Side-chain replacements in a minibinder against a Bacteroidota muconolactone isomerase domain-containing protein

The starting design is a 93-residue minibinder that lays its second and third helices against a muconolactone isomerase domain-containing protein from Bacteroidota. All structures and outcomes described here come from computation, and no affinity has been measured.

Target sequence: MMKDIYLVHITLPDVFTPKFYALIPPHRNKINELLEQGVIRSYSLDMERKNIWVFIEGISEQEVMDILSTFPIIKEVKVNITELAYFDSAPINFPDLIMN

Starting binder sequence: SLSPEAKEKLEELREDFERLVERFEELSIEFLGEEPPELNDDEVSYETIEEAAFAMYLFFSRGELTDEERAQFDEVFNRLVEVLEKVLEVKAQ

Backbone model:
């Protein structure tokens, strides 16, 4: 089955309430699960804690929305989904394996 | 203005906050081999607790922790959120 890659931009709330903070550990656990499965290819947070960028594999935008619906923080954030025509990333480097 | 009872409760919460910051430092060294950034635990406020929560979150994200290690960090984080809730309750009265 061939899957496409989607860029998901998540906009975090301006103010983190205690209720929102309480969602962070289960959300992190969900993200870790999806990274381990290869469903999410990468997950980034900016230093201002305003934005998350996620690369997600899916056969359709609907599948990506279904995956996003499982995020513990989903009801507290705004999402924007962009289907990518091309996705390439650097391979893992092993500089210290060259017997320095 | 804060009542004497509110001031006493806030000092108890500040002591709790200090212990949680100390616990976070202990876990950081034990599990990641690194000292975390210094945090202001001399004062208990929404701002200082929020800074600590974010620092803990970022530090969690830097290393690969076992499930058990992650659970111990999560416990500290969740207790910090409880302190934040209580601080807000005291100041709302």
């Amino acid at each position: 089955m061939m899957k496409d890659i989607y860029l998901v931009h998540i906009t975090l709330p301006d103010v983190f309430t205690p209720k929102f903070y309480a969602l962070i550990p289960p959300h992190r656990n969900k993200i870790n699960e999806l990274l381990e499965q290869g469903v999410i290819r990468s997950y980034s947070l900016d230093m201002e804690r305003k934005n998350i960028w996620v690369f997600i594999e899916g056969i359709s935008e609907q599948e990506v929305m279904d995956i996003l619906s499982t995020f513990p923080i989903i009801k507290e954030v705004k999402v924007n989904i962009t289907e990518l025509a091309y996705f390439d990333s650097a391979p893992i480097n092993f500089p210290d394996l060259i017997m320095n | 203005s804060l009542s004497p009872e509110a001031k006493e409760k806030l000092e108890e919460l500040r002591e709790d906050f200090e212990r949680l910051v100390e616990r976070f430092e202990e876990l950081s060294i034990e599990f990641l081999g690194e000292e975390p950034p210094e945090l202001n635990d001399d004062e208990v406020s929404y701002e200082t607790i929020e800074e600590a929560a974010f620092a803990m979150y970022l530090f969690f994200s830097r290393g690969e922790l076992t499930d058990e290690e992650r659970a111990q960090f999560d416990e500290v984080f969740n207790r910090l959120v409880e302190v934040l809730e209580k601080v807000l309750e005291v100041k709302a009265q």

Binder helix 3 follows a helical stretch of the target, with Asp74 on target Pro25 and Phe77 against Tyr21, Ile24 and Pro25. Binder Val81 and Leu84 cover target Pro18 and Tyr21, and binder Glu85 and Leu88 also reach Pro18. On helix 2, binder Ala53 rests on target Tyr21, Phe54 on target Arg49, and Tyr57 on target Ile24 and Leu45. Hydrogen bonds run from binder Tyr46 to the backbone of target Phe16, from Glu50 to target Tyr21, and from Ser61 to target Arg28. Each variant is made from, and compared with, the best design so far, called the template. Replacements always refer to binder positions.

D74E, on helix 3, outperforms the starting design in silico. Glu74 lies against target Pro25 as the aspartate did, and the new contacts appear on helix 2: binder Phe60 now meets target Pro25 and Arg28, and binder Ser61 packs against Arg28. Glutamate keeps the charge and adds a methylene group, which may let both helices settle more closely around this part of the target. The variant becomes the template.

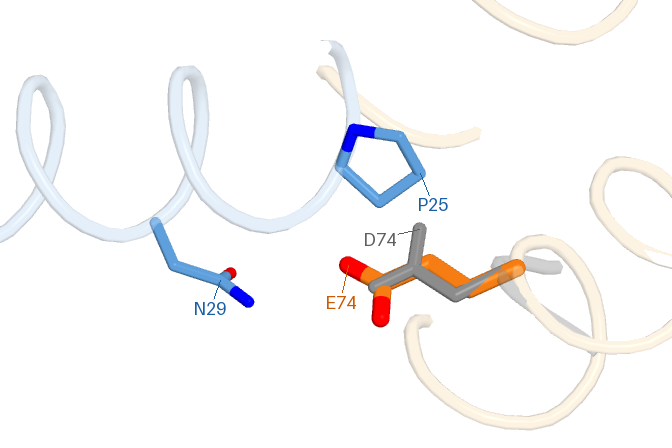
The D74E replacement beside target Pro25 and Asn29, with the old side chain in gray, the new one in orange and target residues in blue. Each close-up shows one of several predicted models, with close polar atoms joined by dashes; the discussion ignores those that don't recur across predictions.

V81L, further along helix 3, underperforms the template by a wide margin. Val81 fits against target Pro18 and Tyr21, whereas the leucine variant cannot be placed reliably on the target. Both side chains are hydrophobic, so the likely difficulty is shape, with the longer leucine fitting poorly where a compact valine sits between two rings.

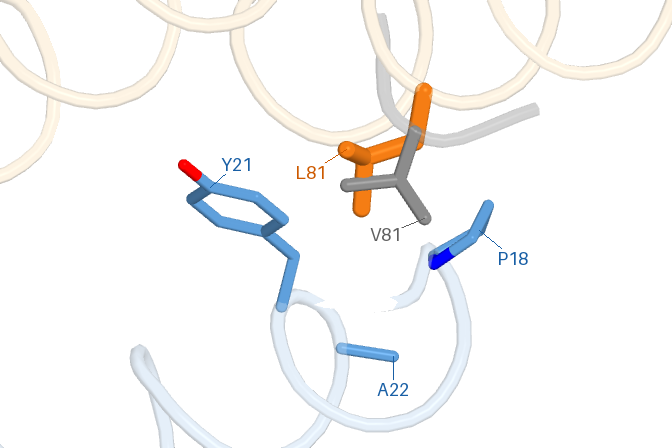
V81L with target Pro18, Tyr21 and Ala22.

E50L, on helix 2, also underperforms heavily in silico. In the template, Glu50 only grazes target Tyr21 and Arg49, yet with leucine the prediction yields no dependable complex. Such light contacts do not explain a loss this large, although a nonpolar side chain may be a poor neighbor for a tyrosine hydroxyl and a charged arginine.

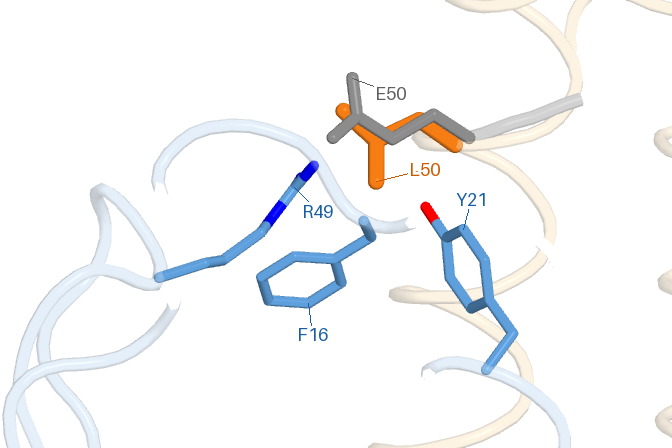
E50L with target Phe16, Tyr21 and Arg49.

The double variant S61N+E85L falls far below the template. Before the change, Ser61 on helix 2 touches target Arg28 and Glu85 on helix 3 touches target Pro18, at opposite ends of the site. Afterward, the binder's position is uncertain. Asparagine could crowd the arginine, or the lost charge at position 85 could matter, but the two effects cannot be separated.

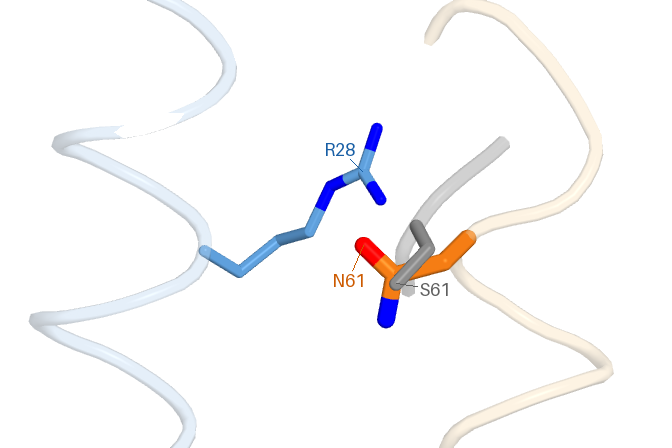
S61N near target Arg28, with the variant laid onto the template's pose.

With R70Y, on helix 3, the design underperforms severely. Arg70 makes only glancing contact with target Asn29 and Asn32, and the tyrosine variant has no well-defined binding mode. The contacts offer little explanation. One possibility is that this polar edge of the site accepts a flexible, charged side chain more readily than a rigid ring.

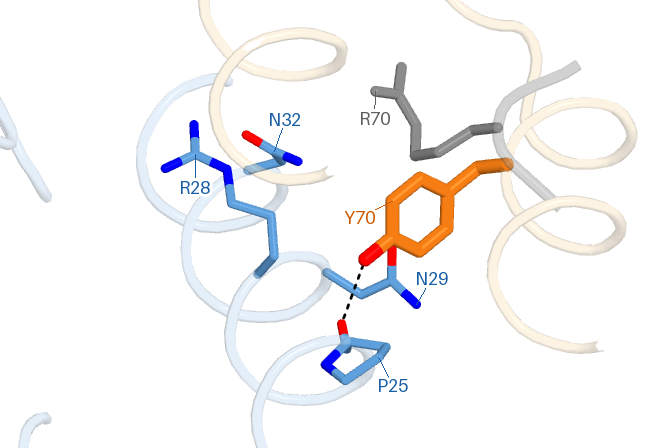
R70Y with target Pro25, Arg28, Asn29 and Asn32.

Y57D, on helix 2, greatly underperforms the template in silico. Tyr57 lies against target Ile24 and Arg28, and without it no trustworthy arrangement of the two proteins emerges. Aspartate removes a broad aromatic surface and would put a charge beside the hydrophobic isoleucine, a cost that the nearby arginine apparently cannot offset.

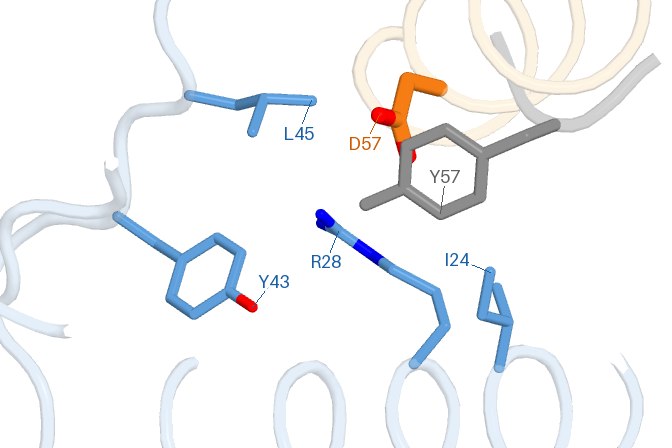
Y57D superimposed on the template's pose, with target Ile24, Arg28, Tyr43 and Leu45.

E51D, which shortens an acidic side chain on helix 2, underperforms the template. Asp51 keeps the salt bridge that Glu51 makes with target Arg49, and binder Glu50 gains packing against target Tyr21, but binder Phe60 loses its contacts with target Pro25 and Arg28. Holding the salt bridge with a shorter side chain may shift the helix at the expense of its far end.

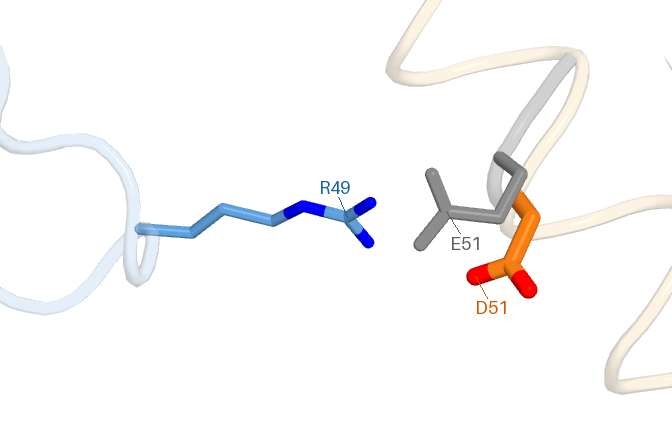
E51D beside target Arg49.

F54D, one turn along the same helix, underperforms as well. Phe54 leans on target Arg49, and Asp54 keeps that contact while adding a salt bridge. The arginine also pairs with binder Glu50 and lets go of binder Glu51. The added charge pairing does not appear to make up for the ring, which suggests that position 54 serves better as a nonpolar surface for the arginine to lie on.

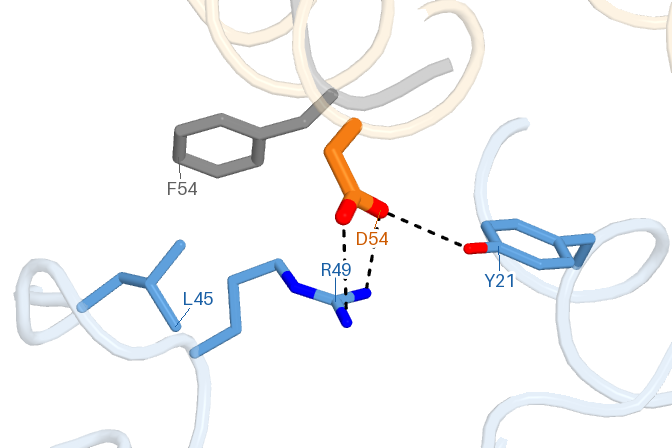
F54D with target Tyr21, Leu45 and Arg49.

E50D outperforms the template in silico. Where Glu50 only brushes target Tyr21 and Arg49, Asp50 forms a hydrogen bond with the tyrosine and a salt bridge with the arginine, while the bridge from binder Glu51 is lost. The shorter side chain seems to hold its carboxylate where it can serve both partners, something the leucine tried here could not do. The template now carries D74E+E50D.

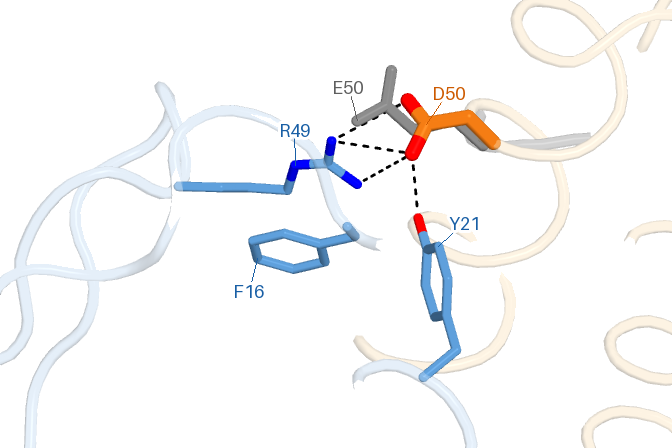
E50D with target Phe16, Tyr21 and Arg49.

F54W+A92S underperforms this template by a large margin. Phe54 rests on target Arg49, Ala92 near the end of helix 3 has no lasting contact with the target, and the variant gives no reliable complex. The bulkier indole is the more obvious suspect because it lies at the interface, but serine is also a poorer helix former than alanine, and neither replacement is tested alone.

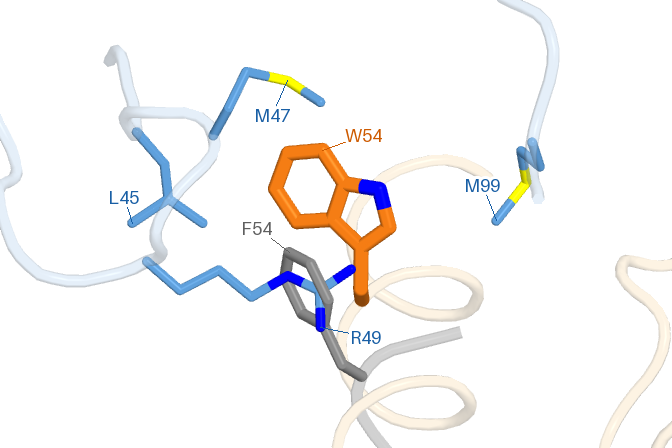
F54W with target Leu45, Met47, Arg49 and Met99.

V81W+L84M, on adjacent turns of helix 3, likewise ranks far below the template. Val81 and Leu84 together cover target Pro18 and Tyr21, and once both are replaced the binder's placement is unresolved. Tryptophan is probably too large for the valine's space, in keeping with V81L, although a contribution from methionine cannot be excluded.

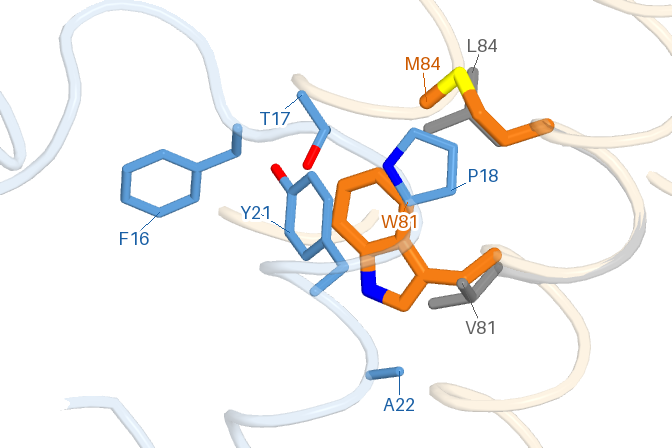
V81W+L84M laid onto the template's pose, with target Phe16, Thr17, Pro18, Tyr21 and Ala22.

E74L underperforms in silico. In the current template, Glu74 both touches target Pro25 and forms a hydrogen bond with target Asn29. Leucine keeps the proline contact but cannot make the bond. Taken with the aspartate of the starting design, this suggests that position 74 benefits from reach and a polar tip together.

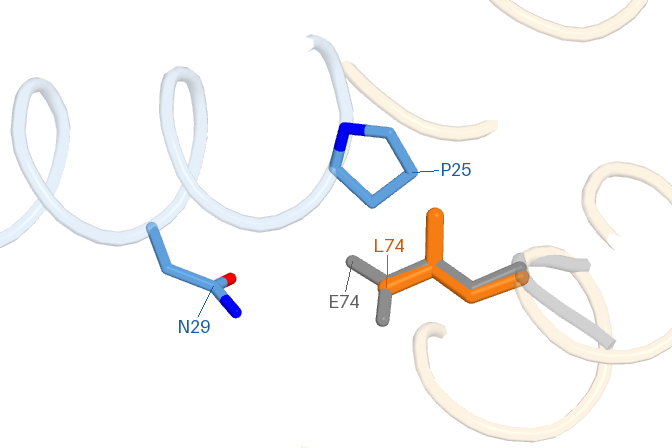
E74L with target Pro25 and Asn29.

V81L, now made on the template containing Asp50, again underperforms, though less steeply. This time the complex can be interpreted: Leu81 keeps target Tyr21 but trades Pro18 for Ala22. Its neighbors are disturbed too, with binder Phe77 losing target Ile24 and binder Leu84 losing target Tyr21. The pattern is consistent with a larger side chain nudging helix 3 out of its close fit.

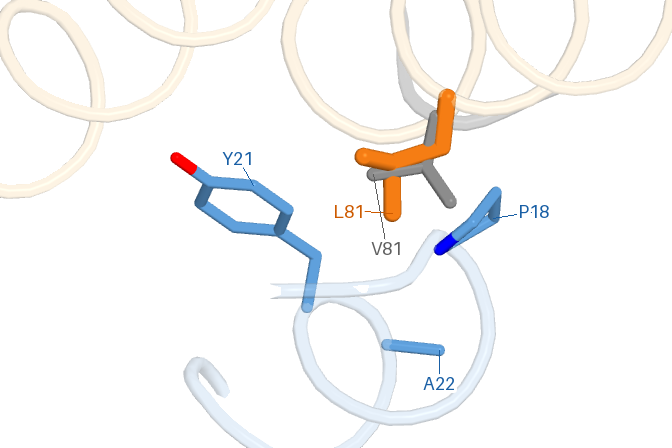
V81L with target Pro18, Tyr21 and Ala22 drawn nearby.

Y46M, at the start of helix 2, underperforms the template. Tyr46 packs against target Val15 and forms a hydrogen bond with the backbone of target Phe16, whereas Met46 scarcely reaches Phe16. Lacking both the ring and the hydroxyl, methionine presumably cannot tether this end of the helix to the target loop.

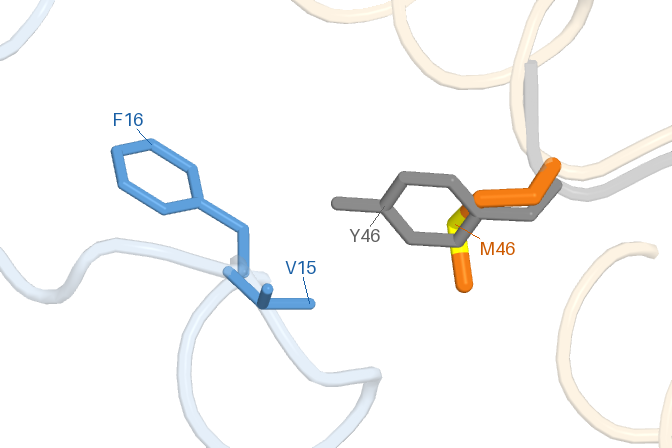
Y46M with target Val15 and Phe16.

A53L+G63P outperforms the template in silico. Leu53 on helix 2 contacts target Tyr21 just as Ala53 does, and position 63, in the loop between helices 2 and 3, has no consistent target contact as either glycine or proline. Leucine may cover more of the tyrosine ring, and proline may stiffen the loop, but the unchanged contact partners do not show which matters. Both replacements are carried forward.

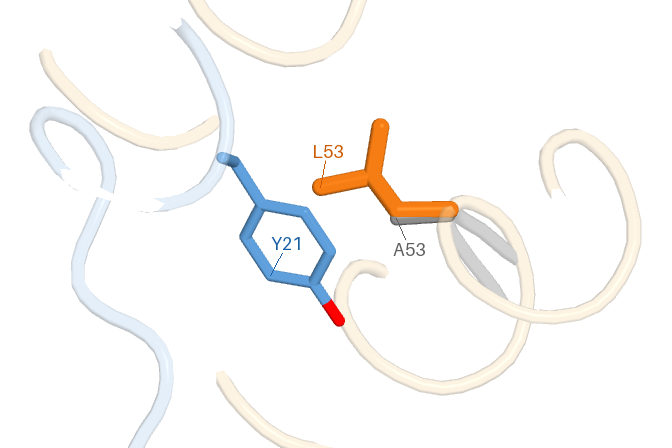
A53L beside target Tyr21.

V81S underperforms the updated template. Valine's packing against target Pro18 and Tyr21 gives way to faint contacts between Ser81 and target Pro18, Tyr21 and Ala22. A small polar side chain probably leaves this hydrophobic spot underfilled. Since larger residues also fare worse, the position appears to have a narrow tolerance for size.

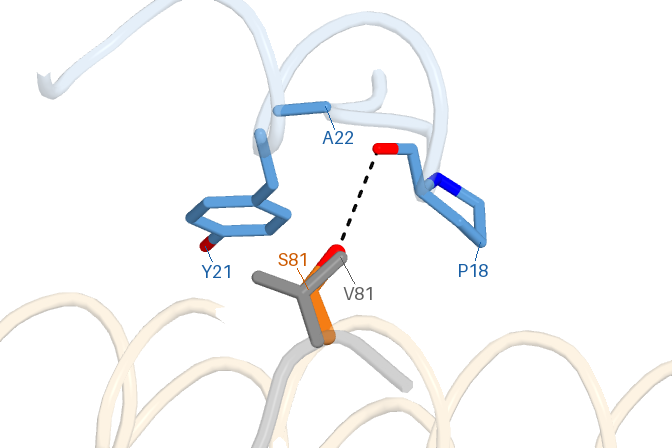
V81S with target Pro18, Tyr21 and Ala22.

The best design of the series carries E50D+A53L+G63P+D74E. It far outperforms the starting design in silico, and its interface is predicted with confidence.

Final binder sequence: SLSPEAKEKLEELREDFERLVERFEELSIEFLGEEPPELNDDEVSYETIDEALFAMYLFFSRPELTDEERAQFEEVFNRLVEVLEKVLEVKAQ

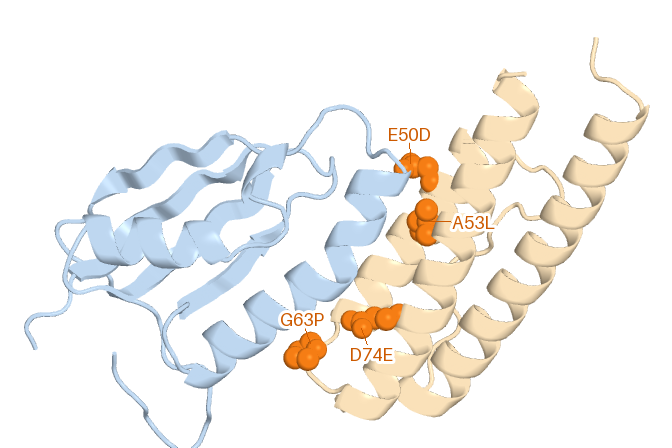
The whole final complex, with the target in pale blue, the binder in pale orange and the side chains that differ from the start as orange spheres.

The predictions favor a binder that covers target Pro18, Tyr21, Ile24, Pro25 and Leu45 with closely fitted hydrophobic side chains. On binder helix 3, this means a compact valine at position 81, flanked by Phe77, Leu84 and Leu88, which make contact in the final model but are not tested individually. On helix 2, it means Tyr57 over target Ile24 and Leu45, and Phe54 against target Leu45 and Arg49. Binder Leu53, on target Tyr21, and the loop residue Pro63 are favored as a pair, while binder Phe60 and Ser61 lie against target Arg28.

Around this core, the predictions favor polar groups with the appropriate reach: tyrosine at binder position 46 for the backbone of target Phe16, a short aspartate at 50 for target Tyr21 and Arg49, and the longer glutamate at 74 beside target Pro25 and Asn29. Glutamate is also preferred to aspartate at 51. Predicted binding suffers when aspartate replaces the rings at 54 or 57, when leucine replaces the acids at 50 or 74, when tyrosine replaces Arg70, and when position 81 becomes larger or smaller. The combinations S61N+E85L, F54W+A92S and V81W+L84M are strongly disfavored, although the share of each replacement is unresolved.